Client: The target is a glyoxalase-like domain-containing protein from Nocardia: MTSGDQPPAEERHGDEIASIRDQLRSIEDTAGAGYRVVREPNPPYGWNLVDPTGVVVCSGPLDRLELWVTRRNTESGQ

The starting antibody Fv, numbered sequentially along each chain, is: VH: QVQLVQSGAEVKKPGASVKVSCKASGYTFTSFYIHWVRQAPGQGLEWMGYIDPKKGEAKYNEKFKGKATMTSDTSASTAYMELSSLRSDDTAVYYCARARYPLEPFDYWGQGTTVTVSS VL: DIVMTQSPSTLSASVGDRVTITCKASQSVLLMLAWYQQKPGKAPKLLISDIDELQSGVPSRFSGSGSGTEFTLTISSLQPDDFATYFCQQTNQEPVTFGQGTKLEIK

In silico complex, binder last:
């Protein structure tokens, strides 16, 4: 019964904010308790991942932060 | 019971300076940025800049560079803004407000300090 | 600078009315949009952050919506305590900027 199971052909129209919200939440959840993703106040205005002690551990576009937390978790899985 | 309590109203002549204080209580002073916002009579809100009390570093809206100096005293849990070379168009209510990070909304505000510049 | 433009500048309404205030940004501010209420002689009070997240203690009749450059504040059933001036604020980049305000008056 695969004929009625279409891939998502399109994202929700005009819901860019929901997508950003989901990505921010996902990064924070993956990073762990006490981590925050916050807006970088200086140009080029990316994002900062801040650890529980207040240290910026990764900066850049959200995709970079996603990659960083994924790699950290894979490499430190011990 | 987060509170920001500002110093009292000031009446100044053109050319003078004024230093407004903003005393914080009910939270860890160095964990939040203190922003300053101006509201001229009958006008909207204008962001002036902020101080990071942990580092003692300020950042200014370009419009107010040279006019405003923002400092803090962590031992007194107090932020300050000094306005120099006052002119009549500096007449306004000046608010302090806090935010966890520089680009976040201001969750608590001081009561405002009215600065009146007149001859 | 990102210019925030509110409409209308003044709104007259009666208790019980549904009212909507609009804020337009000159470029995308992502989700970095907040709403404040200010009563005469008082400091602004944060009502909503991140477009639609009500602050603690804010009545549920307040709501926010929008995407990118166009945002609305809605009061579903106006109460006497709601007559005030409302400001939107963007914090997507410096300088932080506010809308010019919308004064909500009793009809």
């Amino acid at each position: 019964m695969t004929s009625g199971d279409q891939p998502p052909a399109e994202e929700r129209h005009g819901d860019e904010i929901a997508s950003i919200r989901d990505q921010l939440r996902s990064i924070e959840d993956t990073a762990g308790a006490g981590y925050r993703v916050v807006r970088e106040p200086n140009p080029p205005y990316g994002w900062n991942l801040v650890d529980p002690t207040g240290v910026v551990v990764c900066s850049g576009p959200l995709d970079r932060l996603e990659l960083w937390v994924t790699r950290r978790n894979t490499e430190s899985g011990q | 019971q987060v509170q920001l309590v500002q110093s009292g109203a000031e009446v100044k002549k053109p050319g003078a300076s004024v230093k407004v204080s903003c005393k914080a209580s009910g939270y860890t002073f160095t964990s939040f940025y203190i922003h300053w916002v101006r509201q001229a009579p009958g006008q909207g809100l204008e962001w002036m800049g902020y101080i990071d009390p942990k580092k003692g570093e300020a950042k200014y809206n370009e419009k107010f560079k040279g006019k405003a100096t923002m400092t803090s005293d962590t031992s007194a849990s107090t932020a300050y803004m000094e306005l120099s070379s006052l002119r009549s168009d500096d007449t306004a209510v000046y608010y302090c407000a806090r935010a966890r990070y520089p680009l976040e909304p201001f969750d608590y505000w001081g009561q405002g300090t009215t600065v009146t510049v007149s001859s | 600078d990102i210019v925030m433009t509110q409409s209308p500048s003044t709104l007259s309404a009666s208790v019980g009315d549904r009212v909507t205030i609009t804020c337009k940004a000159s470029q995308s501010v992502l989700l970095m949009l907040a709403w404040y209420q200010q009563k005469p002689g008082k400091a602004p009070k944060l009502l909503i952050s991140d477009i639609d997240e009500l602050q603690s203690g804010v009545p549920s009749r307040f709501s926010g919506s929008g995407s990118g450059t166009e945002f609305t504040l809605t009061i579903s059933s106006l109460q006497p305590d709601d007559f005030a001036t409302y400001f939107c604020q963007q914090t997507n980049q410096e300088p932080v900027t506010f809308g010019q305000g919308t004064k909500l008056e009793i009809k």

Consultant: Every structure and binding outcome here is a prediction, with no measurement behind it.

Client: What does light N92D + E94Y do?

Consultant: It is predicted to weaken binding greatly, so the starting design remains our reference. Light N92 hydrogen-bonds to target R39, while light E94 only grazes target P41 and Y45. The variant cannot be placed reliably on the target, leaving the cause open.

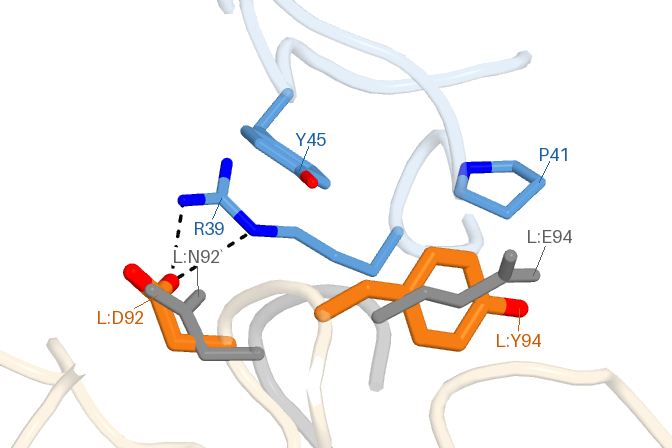
Light N92D + E94Y near target R39, P41 and Y45, with old side chains gray, new ones orange and target residues blue. Each close-up shows one of several predicted models, with close polar atoms joined by dashes; some don't hold up in repeat predictions, and the text doesn't count them.

Client: And heavy Y101F + E104R, in CDR-H3?

Consultant: Predicted affinity is about unchanged, and the reference stays. Phenylalanine keeps tyrosine's packing against target V38 and adds R36 and V50. Arginine replaces a salt bridge to target R36 with a nearby like charge. Better packing may offset poorer electrostatics.

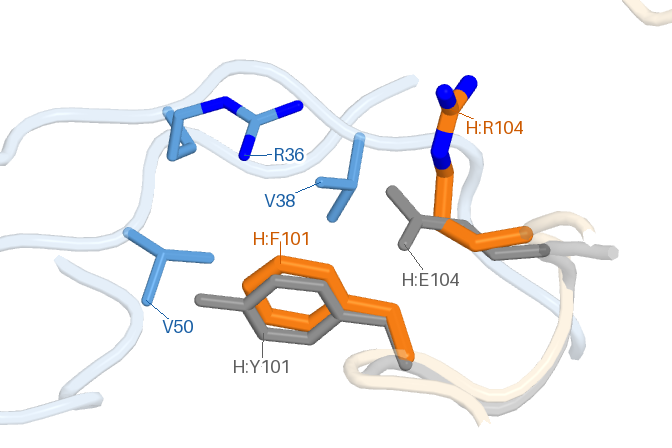
Heavy Y101F + E104R beside target R36, V38 and V50.

Client: How does light M32Q + D50T fare?

Consultant: The calculation has no real preference, so neither is kept. Glutamine gives up methionine's contact with target W47 and just brushes R39. Threonine preserves the backbone hydrogen bond to target R21, suggesting that light position 50 can do without its charge.

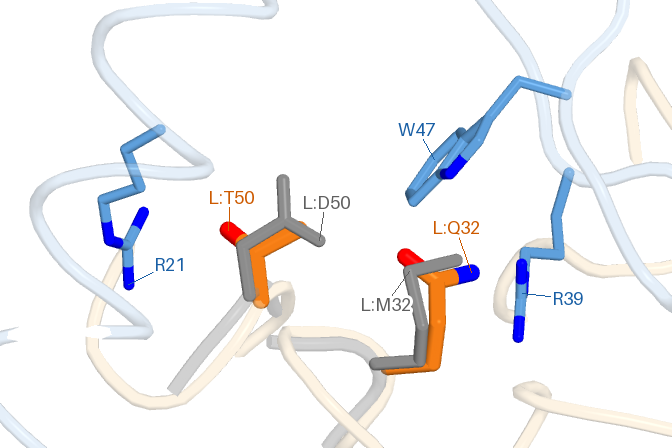
Light M32Q + D50T with target R21, R39 and W47.

Client: What about heavy K59Y + light D52E?

Consultant: Predicted affinity is lower. Heavy K59 hydrogen-bonds to target N42, whereas tyrosine finds no lasting partner. Light E52 retains the salt bridge to target R21 and adds packing there, and light M32 gains contact with target R39. The lost hydrogen bond therefore seems the likelier cost.

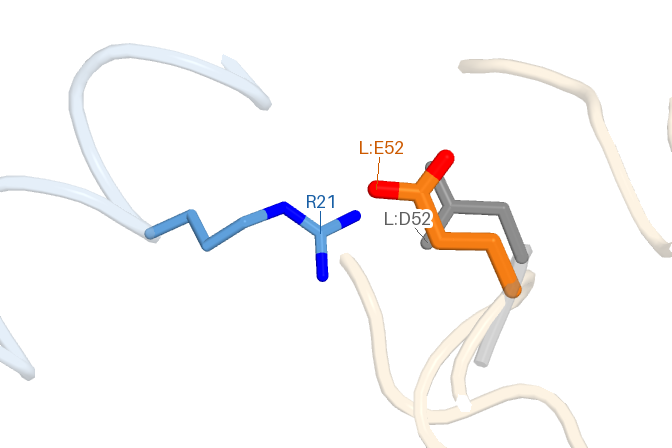
Light D52E next to target R21.

Client: The next step is heavy Y101R + light Q93Y.

Consultant: The calculation strongly disfavors it. The original residues rest against target V38 and Y45, respectively, and the variant has no dependable binding mode. Arginine might be repelled by target R36, though one was tolerated at heavy 104, and the bulkier light Y93 could also be responsible.

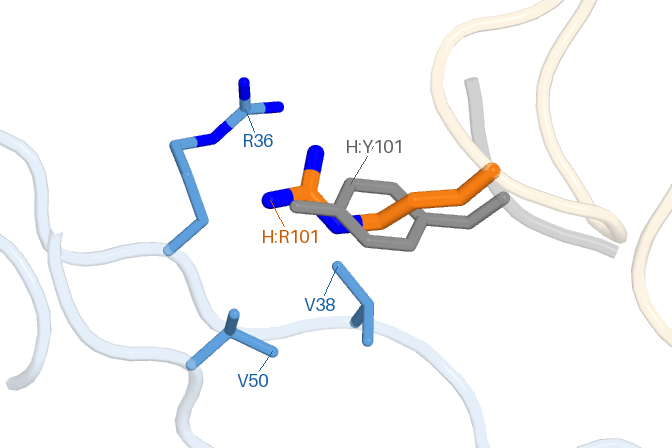
Heavy Y101R near target R36, V38 and V50.

Client: What happens with heavy E104A + light M32F?

Consultant: Binding is predicted to weaken. Alanine removes the salt bridge to target R36, while phenylalanine keeps contact with target W47 and adds R39. Perhaps losing the bridge matters here because, unlike with heavy Y101F + E104R, no new packing around target R36 compensates.

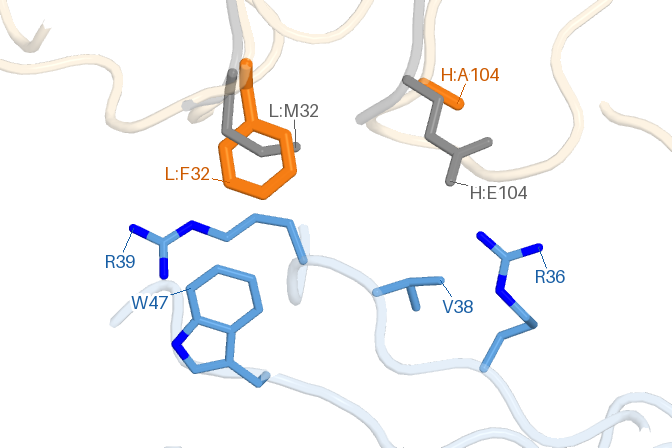
Heavy E104A + light M32F among target R36, V38, R39 and W47.

Client: And heavy Y101G + light I51W?

Consultant: Predicted affinity is far lower. Glycine removes the ring that lay against target V38, and tryptophan adds bulk where isoleucine only skimmed target I17 and R21. Either could be disruptive, but there is no trustworthy complex to inspect.

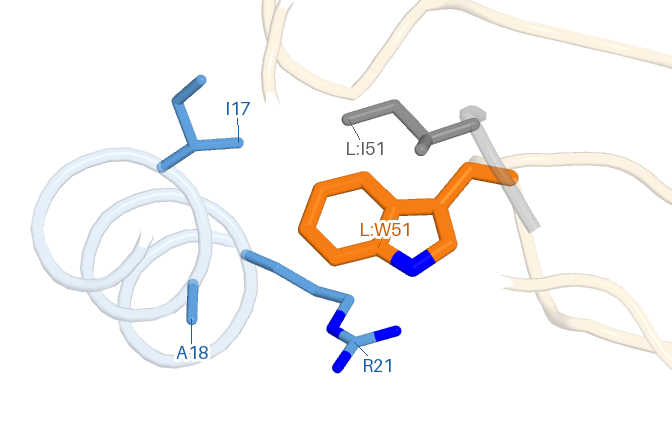
Light I51W beside target I17, A18 and R21.

Client: How about heavy Y101N + L103T?

Consultant: This is predicted to strengthen binding, and it becomes the reference. Asparagine still touches target V38. Threonine keeps leucine's packing against target R39 and P41 and adds a hydrogen bond to the R39 backbone, which leucine's side chain cannot make. That plausibly helps, although the two mutations are not separated.

Elsewhere, heavy K54 gains a hydrogen bond to the backbone of target T53. Light L30 and M32 settle against target R39, while light N92 loses its backbone hydrogen bond to it.

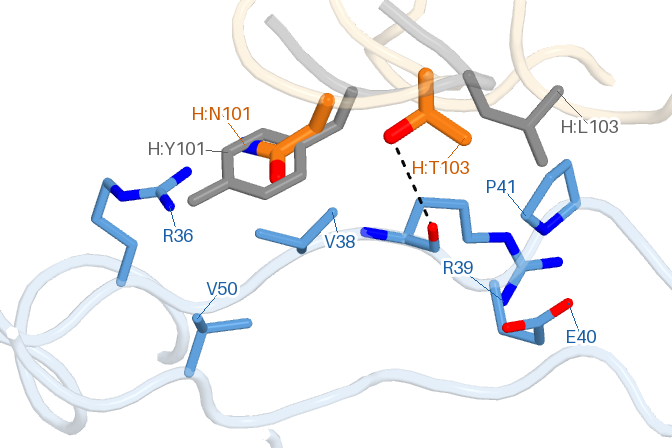
Heavy Y101N + L103T with target R36, V38, R39 and P41.

Client: From there, what does heavy T103L + light L31M do?

Consultant: It is heavily disfavored by the calculation. Leucine still packs but forfeits the hydrogen bond to the target R39 backbone. Methionine keeps light L31's contacts with target I17 and R21 and adds I20. Heavy K54 and light E94 lose their hydrogen bonds to target T53 and P41, though light N92 regains its backbone bond. This supports a role for heavy T103 without clearing the methionine.

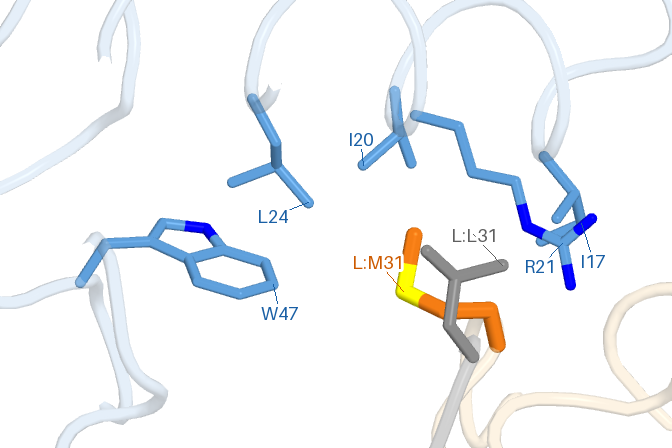
Light L31M among target I17, I20, R21, L24 and W47.

Client: What about light L30F + N92Y?

Consultant: Predicted affinity is much lower, and no reliable complex emerges. In the reference, light L30 lies against target R39 and W47, and light N92 hydrogen-bonds to that same arginine. Two aromatic rings may crowd this spot.

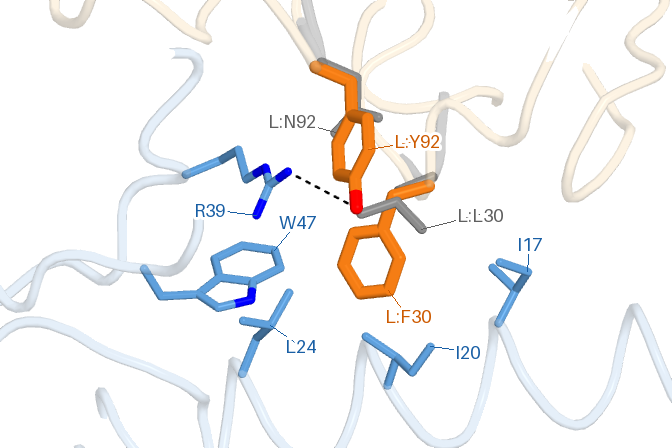
Light L30F + N92Y near target I17, I20, R39 and W47.

Client: And light L30I + L31E, in CDR-L1?

Consultant: The pair is predicted to weaken binding sharply. Isoleucine changes the shape presented to target R39 and W47, and glutamate puts a charge where leucine packed against target I17 and R21. Disturbed hydrophobic packing is a reasonable guess, but the variant's placement is too uncertain to confirm it.

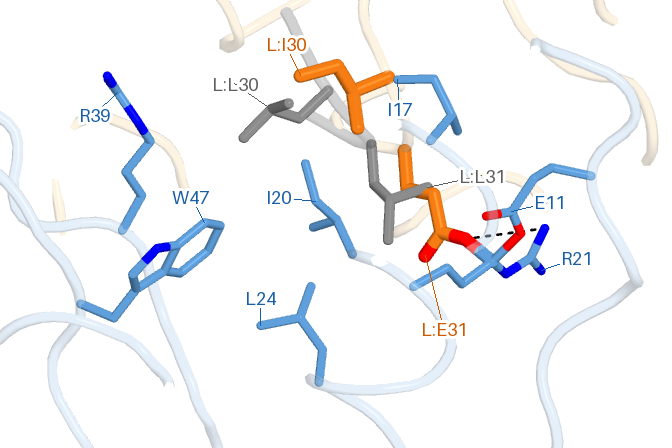
Light L30I + L31E with target I17, R21, R39 and W47.

Client: How does heavy E104W + light Q93L do?

Consultant: It is strongly disfavored by the calculation, with no credible bound arrangement. Heavy E104 has no persistent contact in this reference, and light Q93 leans on target Y45. Both become hydrophobic, but those contacts do not explain so large a drop.

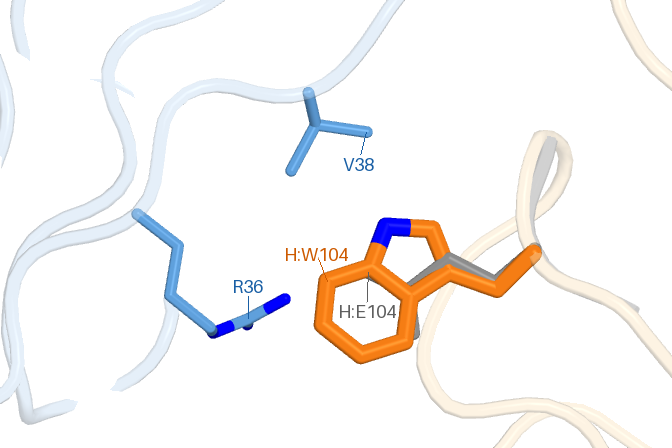
Heavy E104W, overlaid on the reference pose, near target R36 and V38.

Client: Next is heavy K54Y + N101Y.

Consultant: Predicted affinity is far lower, and the new contacts are unresolved. The step replaces the lysine bonded to the target T53 backbone and the asparagine touching target V38. The starting design accommodated heavy Y101, which casts suspicion on heavy K54Y, though the surroundings have since changed.

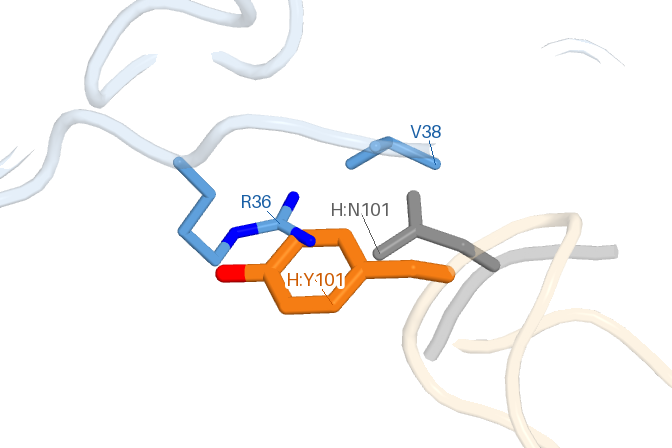
Heavy N101Y, overlaid on the reference pose, beside target R36 and V38.

Client: What comes of heavy K59L + light L31D?

Consultant: Binding is predicted to weaken greatly. Leucine cannot reproduce lysine's hydrogen bond to target N42, and a short, charged aspartate seems a poor substitute for light L31 against target I17 and R21. Without a convincing complex, both explanations remain inferences.

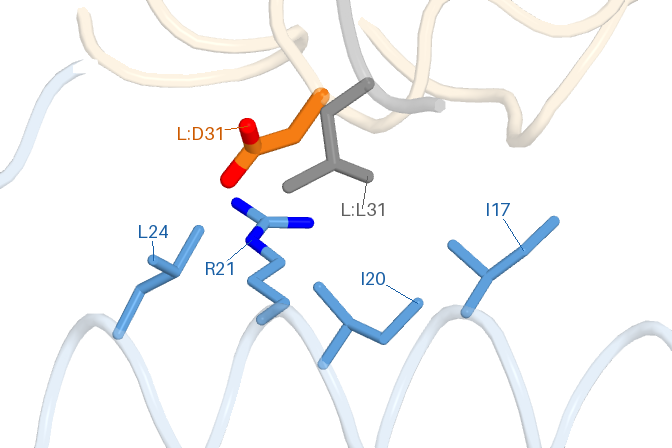
Light L31D among target I17, I20, R21 and L24.

Client: And heavy R100N + light L30T?

Consultant: The calculation disfavors it. Asparagine removes a positive charge near target R36 but hardly touches that residue. Threonine only grazes target I17 and W47, where leucine packed against R39 and W47. Heavy K54 also loses its bond to target T53, while light N92 recovers its backbone bond to target R39. The losses apparently outweigh any relief from repulsion.

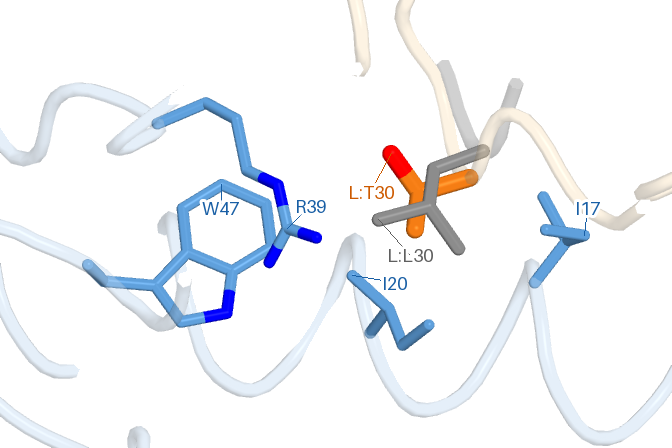
Light L30T near target I17, I20, R39 and W47.

Client: What does heavy N101D + light D50S do?

Consultant: Predicted affinity is higher, making this the new reference. Aspartate keeps the contact with target V38 and adds a salt bridge to R36, with little change in size. Serine preserves the backbone hydrogen bond to target R21. The bridge is the likelier benefit, though it is not isolated, and the gain comes despite light E70 approaching the similarly charged target E10.

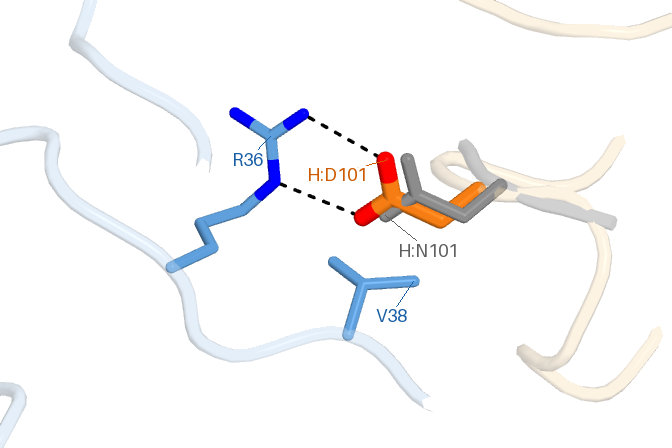
Heavy N101D beside target R36 and V38.

Client: How about light L31H + I51T?

Consultant: It is predicted to weaken binding by a wide margin, so the reference stands. Light L31 rests against target R21, and light I51 brushes target I17 and R21. More polar side chains may suit this helix poorly, but the variant has no well-defined placement.

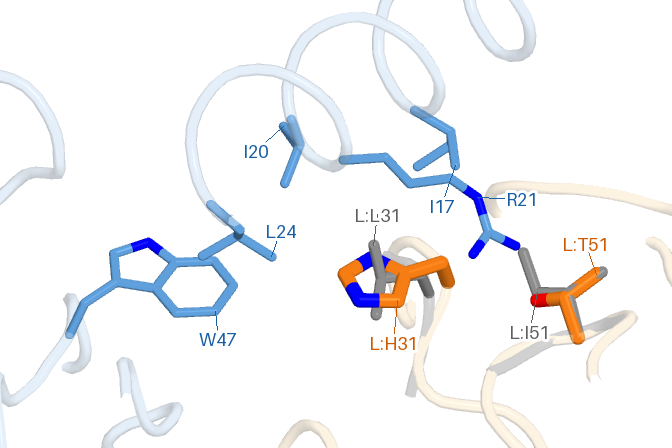
Light L31H + I51T, overlaid on the reference pose, with target I17, I20, R21 and L24.

Client: Which design is best overall?

Consultant: The one carrying heavy Y101D + heavy L103T + light D50S relative to the start: VH: QVQLVQSGAEVKKPGASVKVSCKASGYTFTSFYIHWVRQAPGQGLEWMGYIDPKKGEAKYNEKFKGKATMTSDTSASTAYMELSSLRSDDTAVYYCARARDPTEPFDYWGQGTTVTVSS VL: DIVMTQSPSTLSASVGDRVTITCKASQSVLLMLAWYQQKPGKAPKLLISSIDELQSGVPSRFSGSGSGTEFTLTISSLQPDDFATYFCQQTNQEPVTFGQGTKLEIK

Its predicted affinity is far higher than the starting design's, with moderate confidence in the modelled interface.

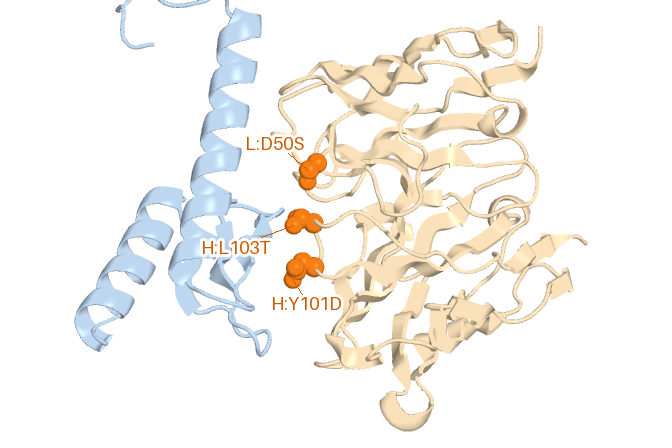
The whole final complex, with the target pale blue, the binder pale orange and side chains that differ from the start as orange spheres.

Client: So what does this target want from a binder?

Consultant: Along the target strand bearing R36, V38 and R39, the predictions favor compact polar residues that both pack and bond: aspartate at heavy 101 to pair with target R36, and threonine at heavy 103 to reach the target R39 backbone.

On the light chain, they favor keeping leucine at 30 against target R39 and W47, and at 31 against the helix around target R21. Acidic light D52 and E53 pair with that arginine, while light 50 keeps its backbone bond as aspartate, threonine or serine. Hydrogen bonds from heavy K54 to target T53, light N92 to target R39, and light E94 to target P41 and N42 also appear worth preserving, as does light Q93 against target Y45.

The calculations argue against replacing either light-chain leucine, even with an acid near target R21, and against swapping hydrogen-bonding residues for bulky rings. Since every step paired two mutations, these single-position preferences remain inferences.